Target, zinc uptake regulation protein: MSDIKQILDHAEASCRKNGVKFTQKRRRVLTGLLTSQKAQSAYELVDYMREEFGETLPPTTMYRILNFLASENLAHKLHIANKYVACSHISCGHTHEIPQFLICDNCNNVKEIGIKKTFINTLKNNVEEADYFLKSPQIELHCLCKDCATIAA

Starting binder, a 91-residue miniprotein: SILDEFNAENYESYSDELARNAADFFKELKKEVGLPDDAEIIYSISEEEYDGKTTVYVDVLLIYKGEPHLFFLDPSSIGAELVRKVKEILQ

Computed backbone of the complex, before any changes:
């Protein structure tokens, strides 16, 4: 059981340590990402916040808050999907692996998994052999979750 | 000029003065950059509260050739810097 309140308290502590302000709006948007359990575009999250919390935020303001959350490693931007997810490591404060995101194309649920450094180093070497340099090892994989795959069967 | 003087940090809350100065700022910004007919600047003024203190934000979206470009006005992103960034995108 992941207690959303405990996750939000860790997020606030992290922001306080970094000298940045975890405002009520920033807290509420992170809550929305956590409760939705889905990858959300800024506009989708605007609708979600209005529907779930009665809070009306302009898309301009939502983009600013999402950029803040991403810069503080409280959320991740999925660049190909142009959507955001809450970071699954807020409560632990540590990760030994590089995050990879599994996106179910049917239900839009997102699962963050870790990939060992040795696999990332192999990928980095392959990219360098092609005369490119890997700037970000973040990988987004389009999948079907088990529930959606069993329904299709 | 309003392009050099407007700074959201100077405001502790939403006010008619802030709204007027923001409107004047964006009017002059559009003139200064020569905003083309197929571009649009949208802004919003919002407040956020932390530890009983309110911070005002002016958030800016430039839509150009179907692409959104996002900016903020904060102490490090004063009017002249926003003018420069918009000019770069319009080139």
């Amino acid at each position: 059981m992941s207690d959303i309140k405990q996750i939000l308290d860790h997020a606030e502590a992290s922001c306080r340590k970094n000298g940045v302000k975890f405002t009520q709006k920033r807290r509420r948007v992170l809550t929305g990402l956590l409760t939705s359990q889905k990858a959300q575009s800024a506009y989708e999250l605007v609708d979600y916040m209005r529907e779930e919390f009665g809070e009306t935020l302009p898309p301009t303001t939502m983009y600013r808050i999402l950029n803040f959350l991403a810069s503080e490693n409280l959320a991740h931007k999925l660049h190909i999907a142009n959507k955001y997810v809450a970071c699954s490591h807020i409560s632990c404060g540590h990760t030994h692996e590089i995050p990879q995101f599994l996106i179910c194309d049917n239900c839009n649920n997102v699962k963050e998994i870790g990939i060992k450094k040795t696999f990332i180093n192999t990928l980095k070497n392959n990219v360098e052999e092609a005369d490119y340099f890997l700037k970000s090892p973040q990988i987004e994989l389009h999948c079907l979750c088990k529930d959606c795959a069993t329904i299709a069967a | 000029s309003i392009l050099d003087e407007f700074n959201a940090e100077n405001y502790e809350s939403y006010s008619d003065e802030l709204a007027r100065n923001a409107a004047d700022f964006f009017k002059e910004l559009k003139k200064e950059v020569g905003l083309p007919d197929d571009a649009e600047i949208i802004y919003s003024i919002s407040e956020e509260e932390y530890d009983g203190k309110t911070t005002v934000y002016v958030d800016v979206l430039l839509i150009y050739k179907g692409e959104p470009h996002l900016f903020f006005l904060d102490p490090s992103s004063i009017g002249a810097e926003l003018v420069r960034k918009v000019k770069e995108i319009l080139q």

All structures and outcomes described here were predicted by a model, and none was measured in an experiment.

The first variant changed E to H at position 48, on the binder's first strand. E48 formed salt bridges with target R26 and R64, hydrogen-bonded to target T23, and lay against T23 and K25. Predicted affinity decreased, and the starting design remained the baseline. The model could not place the variant on the target with confidence. Histidine is mostly uncharged at neutral pH, so it probably could not replace a carboxylate between the arginines.

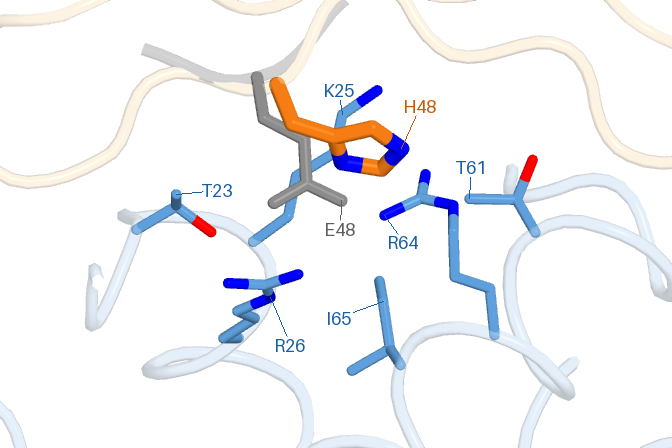
E to H at position 48, overlaid on the baseline pose, with the old side chain in gray, the new one in orange, and target T23, K25, R26 and R64 among the residues in blue. In every panel, a dashed line is a polar contact in that particular model; the text follows the consensus of the predictions, so the two can differ.

Next came E to F at position 49, where the glutamate only grazed target T23 and Q24. Predicted affinity was essentially unchanged, and the change was not kept. The phenylalanine just reached T23, suggesting that this position contributed little. Binder E48 lost its salt bridge to target R26 at no evident cost.

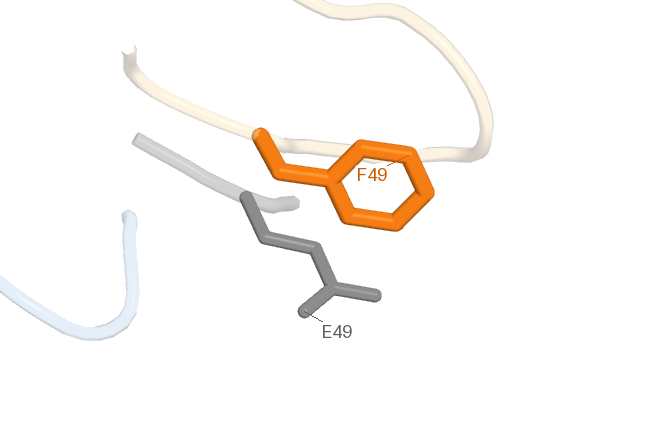
E to F at position 49, with no target residue near enough to be drawn.

On the second strand, D to Y at position 59 replaced an aspartate that sat against target T60, hydrogen-bonded to T61 and formed a salt bridge with R64. By the model, this variant was less likely to bind, and it was dropped. No reliable bound arrangement emerged. The lost charge, the bulk of the ring, or both may have been responsible.

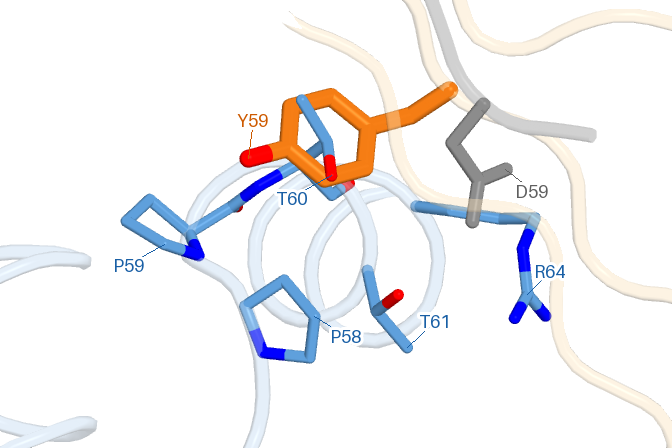
D to Y at position 59, overlaid on the baseline pose near target T60, T61 and R64.

The change of S to D at position 46 altered a first-strand serine that hydrogen-bonded to target R64. Predicted affinity increased greatly, and this variant became the baseline. The aspartate formed salt bridges with target K25 and R64 and rested against K25 and T61. The likely reason was charge complementarity: a short acidic side chain could pair with both basic residues, where the neutral hydroxyl had engaged only the arginine.

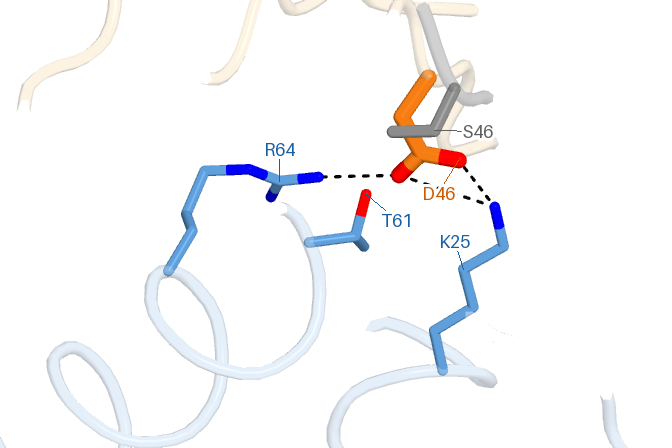
S to D at position 46, with target K25, T61 and R64.

With D46 in place, the binder received Y to E at position 50. The tyrosine had lain along target K21, F22 and T23. A large decrease in predicted affinity followed, so Y50 stayed. The glutamate still touched K21 and T23 but no longer F22. Elsewhere, binder D51 gained a salt bridge to target K21, and binder E48 lost its bridge to target R26. That same bridge had been lost harmlessly in the F49 variant, so the ring's broad contact with the target loop was probably the more important loss.

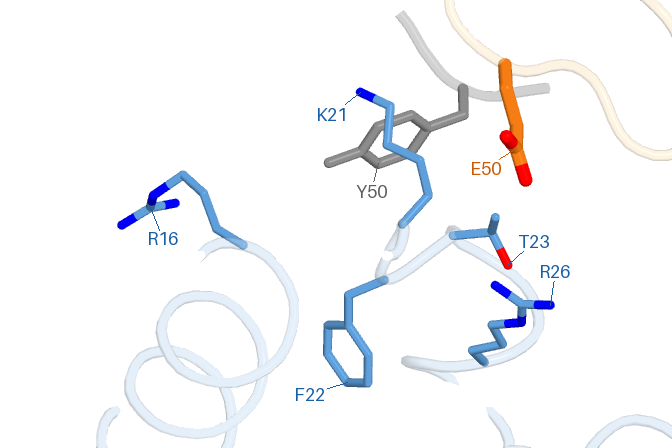
Y to E at position 50, with target K21, F22, T23 and R26.

On the third strand, L to P at position 70 replaced a leucine in contact with target Y63 and N67. The model rated this variant more likely to bind, and the baseline now carried both D46 and P70. Proline kept the contact with Y63 but not N67. Around it, binder L61 and P68 came against target Y43, and binder F72 against target Y63, while binder S44 and D46 lost their packing with target P58 and K25, respectively. Proline often disrupts strands, but here its compact, rigid ring may have let its neighbours settle closer to the target's tyrosines.

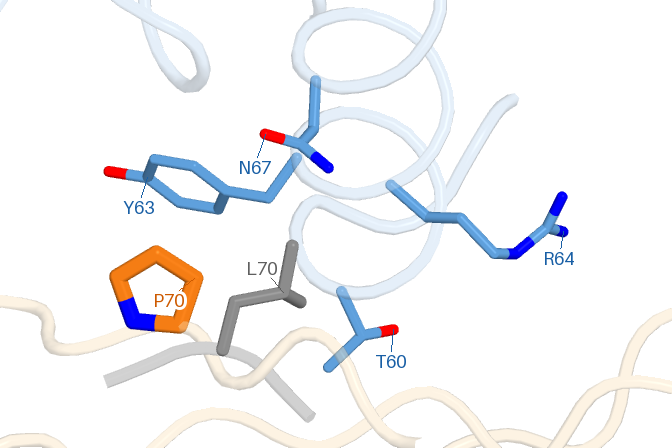
L to P at position 70, with target T60, Y63, R64 and N67.

Another variant carried E to S at position 49, where the glutamate made only marginal contact with target T23. Predicted affinity held about level, and the baseline stood. The serine was similarly peripheral to T23, so neither the charge nor the length of this side chain appeared to matter.

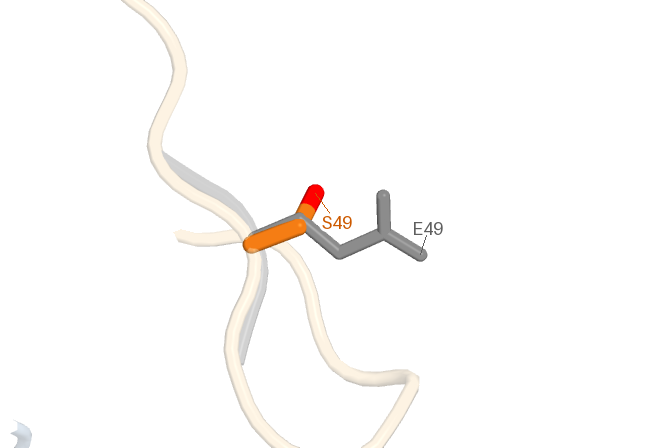
E to S at position 49, with no target residue within drawing range.

The change of E to A at position 48 removed the carboxylate that paired with target R26 and R64 and hydrogen-bonded to T23. This variant was far less likely to bind, by the model, and was set aside. Its position on the target was too uncertain to give contacts. A methyl group can supply neither charge nor a hydrogen bond, which presumably explained the drop.

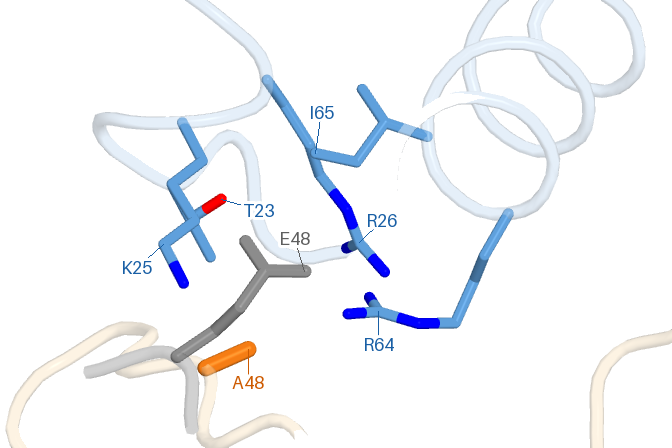
E to A at position 48, overlaid on the baseline pose near target T23, K25, R26 and R64.

Earlier in the same strand, S to N at position 44 exchanged a serine that hydrogen-bonded to target T60 and T61. There was no appreciable change in predicted affinity, and serine was retained. The asparagine kept a hydrogen bond to T61, lost the one to T60 and reached target P58, apparently an even trade.

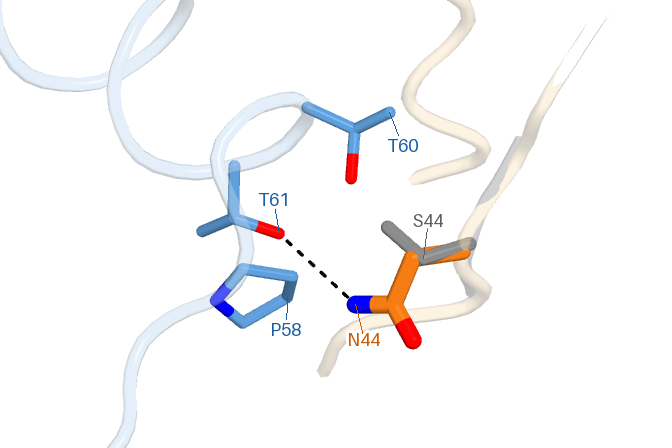
S to N at position 44, with target P58, T60 and T61.

On the second strand, I to M at position 63 involved an isoleucine that only brushed target Y43. The model found the variant about as likely to bind as the baseline, which stayed in place. Methionine also made only glancing contact with Y43, so its extra reach and flexibility seemed to add nothing.

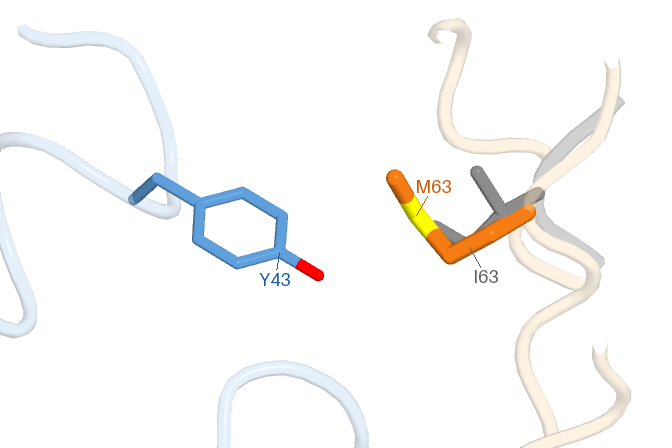
I to M at position 63, with target Y43.

The serine that hydrogen-bonded to target T60 and T61 was changed again, with S to H at position 44. Predicted affinity stayed much the same, and the change was not adopted. The histidine leaned on target P58 and made neither hydrogen bond. Those bonds therefore looked dispensable, at least when contact with P58 took their place.

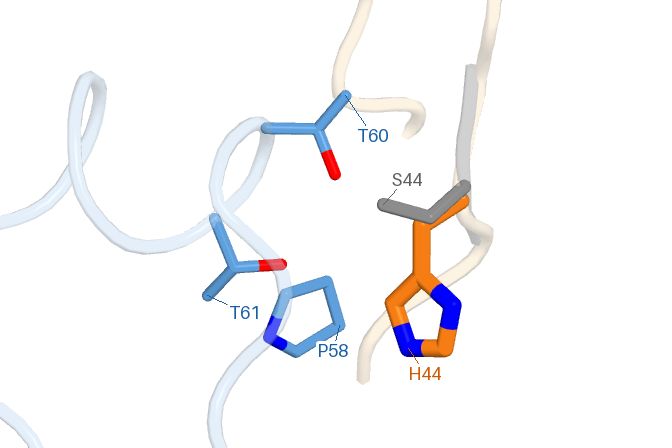
S to H at position 44, with target P58, T60 and T61.

The change of V to I at position 60 enlarged a second-strand valine that scarcely met target T60. It left predicted affinity about where it was, and valine stayed. The isoleucine had the same faint contact with T60, so the added carbon apparently found no new target surface to cover.

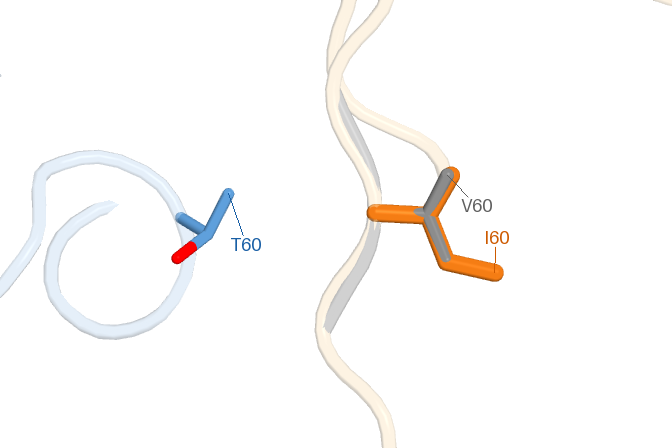
V to I at position 60, with target T60.

One residue along, L to F at position 61 replaced a leucine that nestled against target Y43 and Y63. Predicted affinity decreased, and the baseline kept its leucine. The phenylalanine held on to Y43 and reached target P59 and T60, but lost Y63. Binder P68 also came away from target Y43, while binder S44 and D46 regained their packing with target P58 and K25. These shifts partly reversed those seen with P70, suggesting that the larger ring disturbed the fit against the tyrosines.

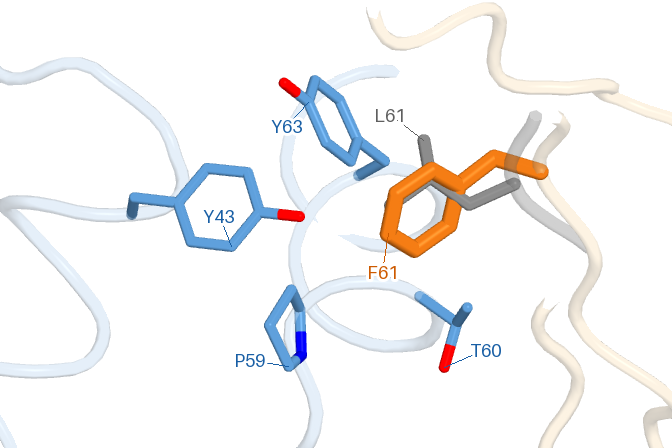
L to F at position 61, with target Y43, P59, T60 and Y63.

Back on the first strand, E to Y at position 49 replaced the glutamate that skimmed target T23. By the model, binding was about equally likely, and the baseline was unchanged. The tyrosine likewise hardly touched T23. A new hydrogen bond between binder T55 and target K21 brought no apparent benefit. As with phenylalanine and serine, the side chain probably lay too far from the target to matter.

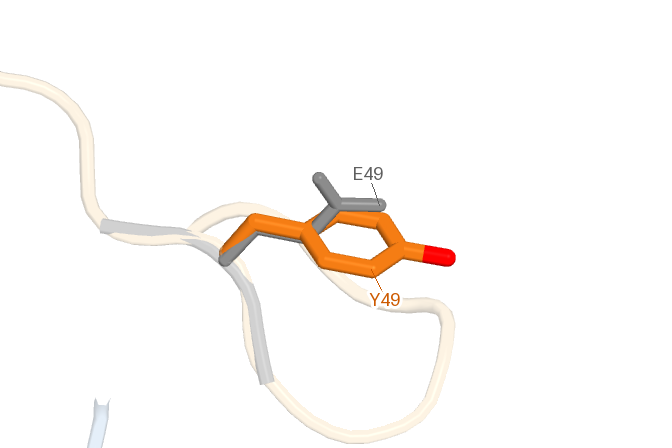
E to Y at position 49, with no target residue close enough to show.

The change of E to Q at position 48 put an amide in place of the carboxylate that engaged target T23, R26 and R64. Predicted affinity decreased sharply, and E48 was retained. The model gave no trustworthy placement for the variant. Glutamine has nearly the size and shape of glutamate and can still form hydrogen bonds, so the result pointed to the negative charge as the feature this site needed.

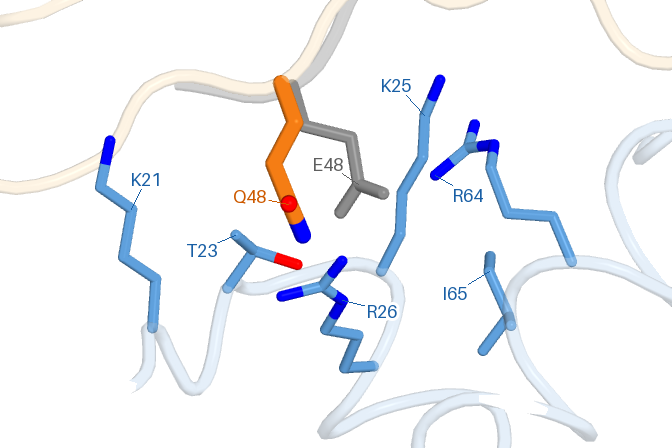
E to Q at position 48, overlaid on the baseline pose near target T23, K25, R26 and R64.

With L to I at position 61, the leucine touching target Y43 and Y63 gave way to its isomer. Predicted affinity showed no real change, and leucine was kept. The isoleucine contacted target P59, T60 and Y63, but not Y43. Phenylalanine had also reached P59 and T60, so isoleucine may have been better tolerated because it was smaller or because it stayed against Y63.

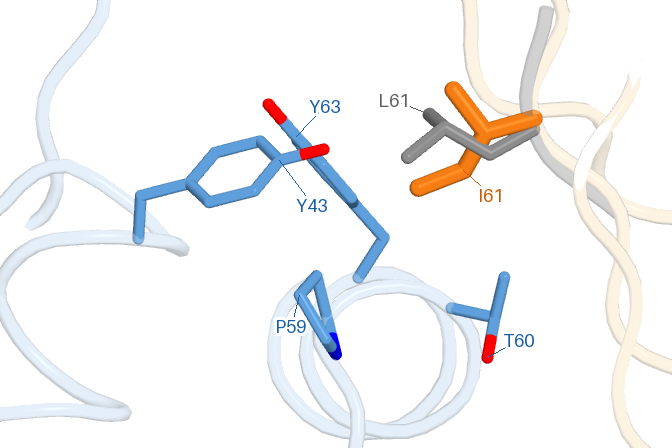
L to I at position 61, with target Y43, P59, T60 and Y63.

A further variant carried E to Y at position 48, replacing the glutamate that lay against target T23 and K25 and bridged R26 and R64. The model judged it much less likely to bind, and the baseline stood. The complex was too uncertain for contacts to be assigned. Like histidine, alanine and glutamine, tyrosine lacked the negative charge, which was the simplest explanation for the whole set.

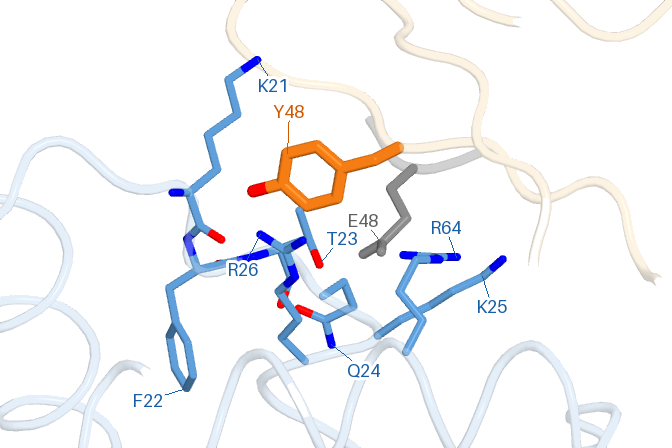
E to Y at position 48, overlaid on the baseline pose near target T23, K25, R26 and R64.

The best design overall combined S to D at position 46 with L to P at position 70. Its predicted affinity was greatly increased over the start, and its interface was modelled with confidence.

Final binder: SILDEFNAENYESYSDELARNAADFFKELKKEVGLPDDAEIIYSIDEEEYDGKTTVYVDVLLIYKGEPHPFFLDPSSIGAELVRKVKEILQ

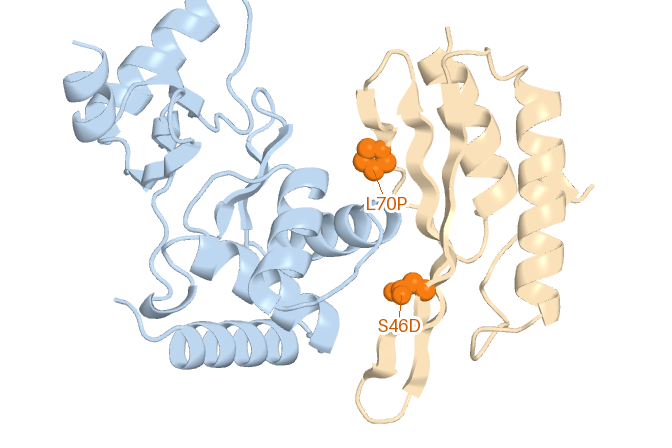
The whole final complex, with the target in pale blue, the binder in pale orange, and binder D46 and P70 as orange spheres.

Against this target, the predictions favored acidic side chains facing the basic patch of target K25, R26 and R64. Binder E48 paired with R26 and R64, binder D46 with K25 and R64, and binder D59 with R64. Beside this patch, they favored ring and nonpolar contacts: binder Y50 along target K21, F22 and T23, a medium aliphatic residue such as leucine or isoleucine at position 61, and proline over leucine at position 70, next to target Y63. Binder I42, E47, Y57, P68 and F72 also contacted the target but were never varied.

By the model, the changes to avoid were neutral replacements for binder E48, tyrosine at position 59, glutamate at position 50 and phenylalanine at position 61. Added negative charge thus helped at position 46 but did not make up for the ring at position 50. Binder positions 44, 49, 60 and 63 tolerated the substitutions tried, with no predicted gain.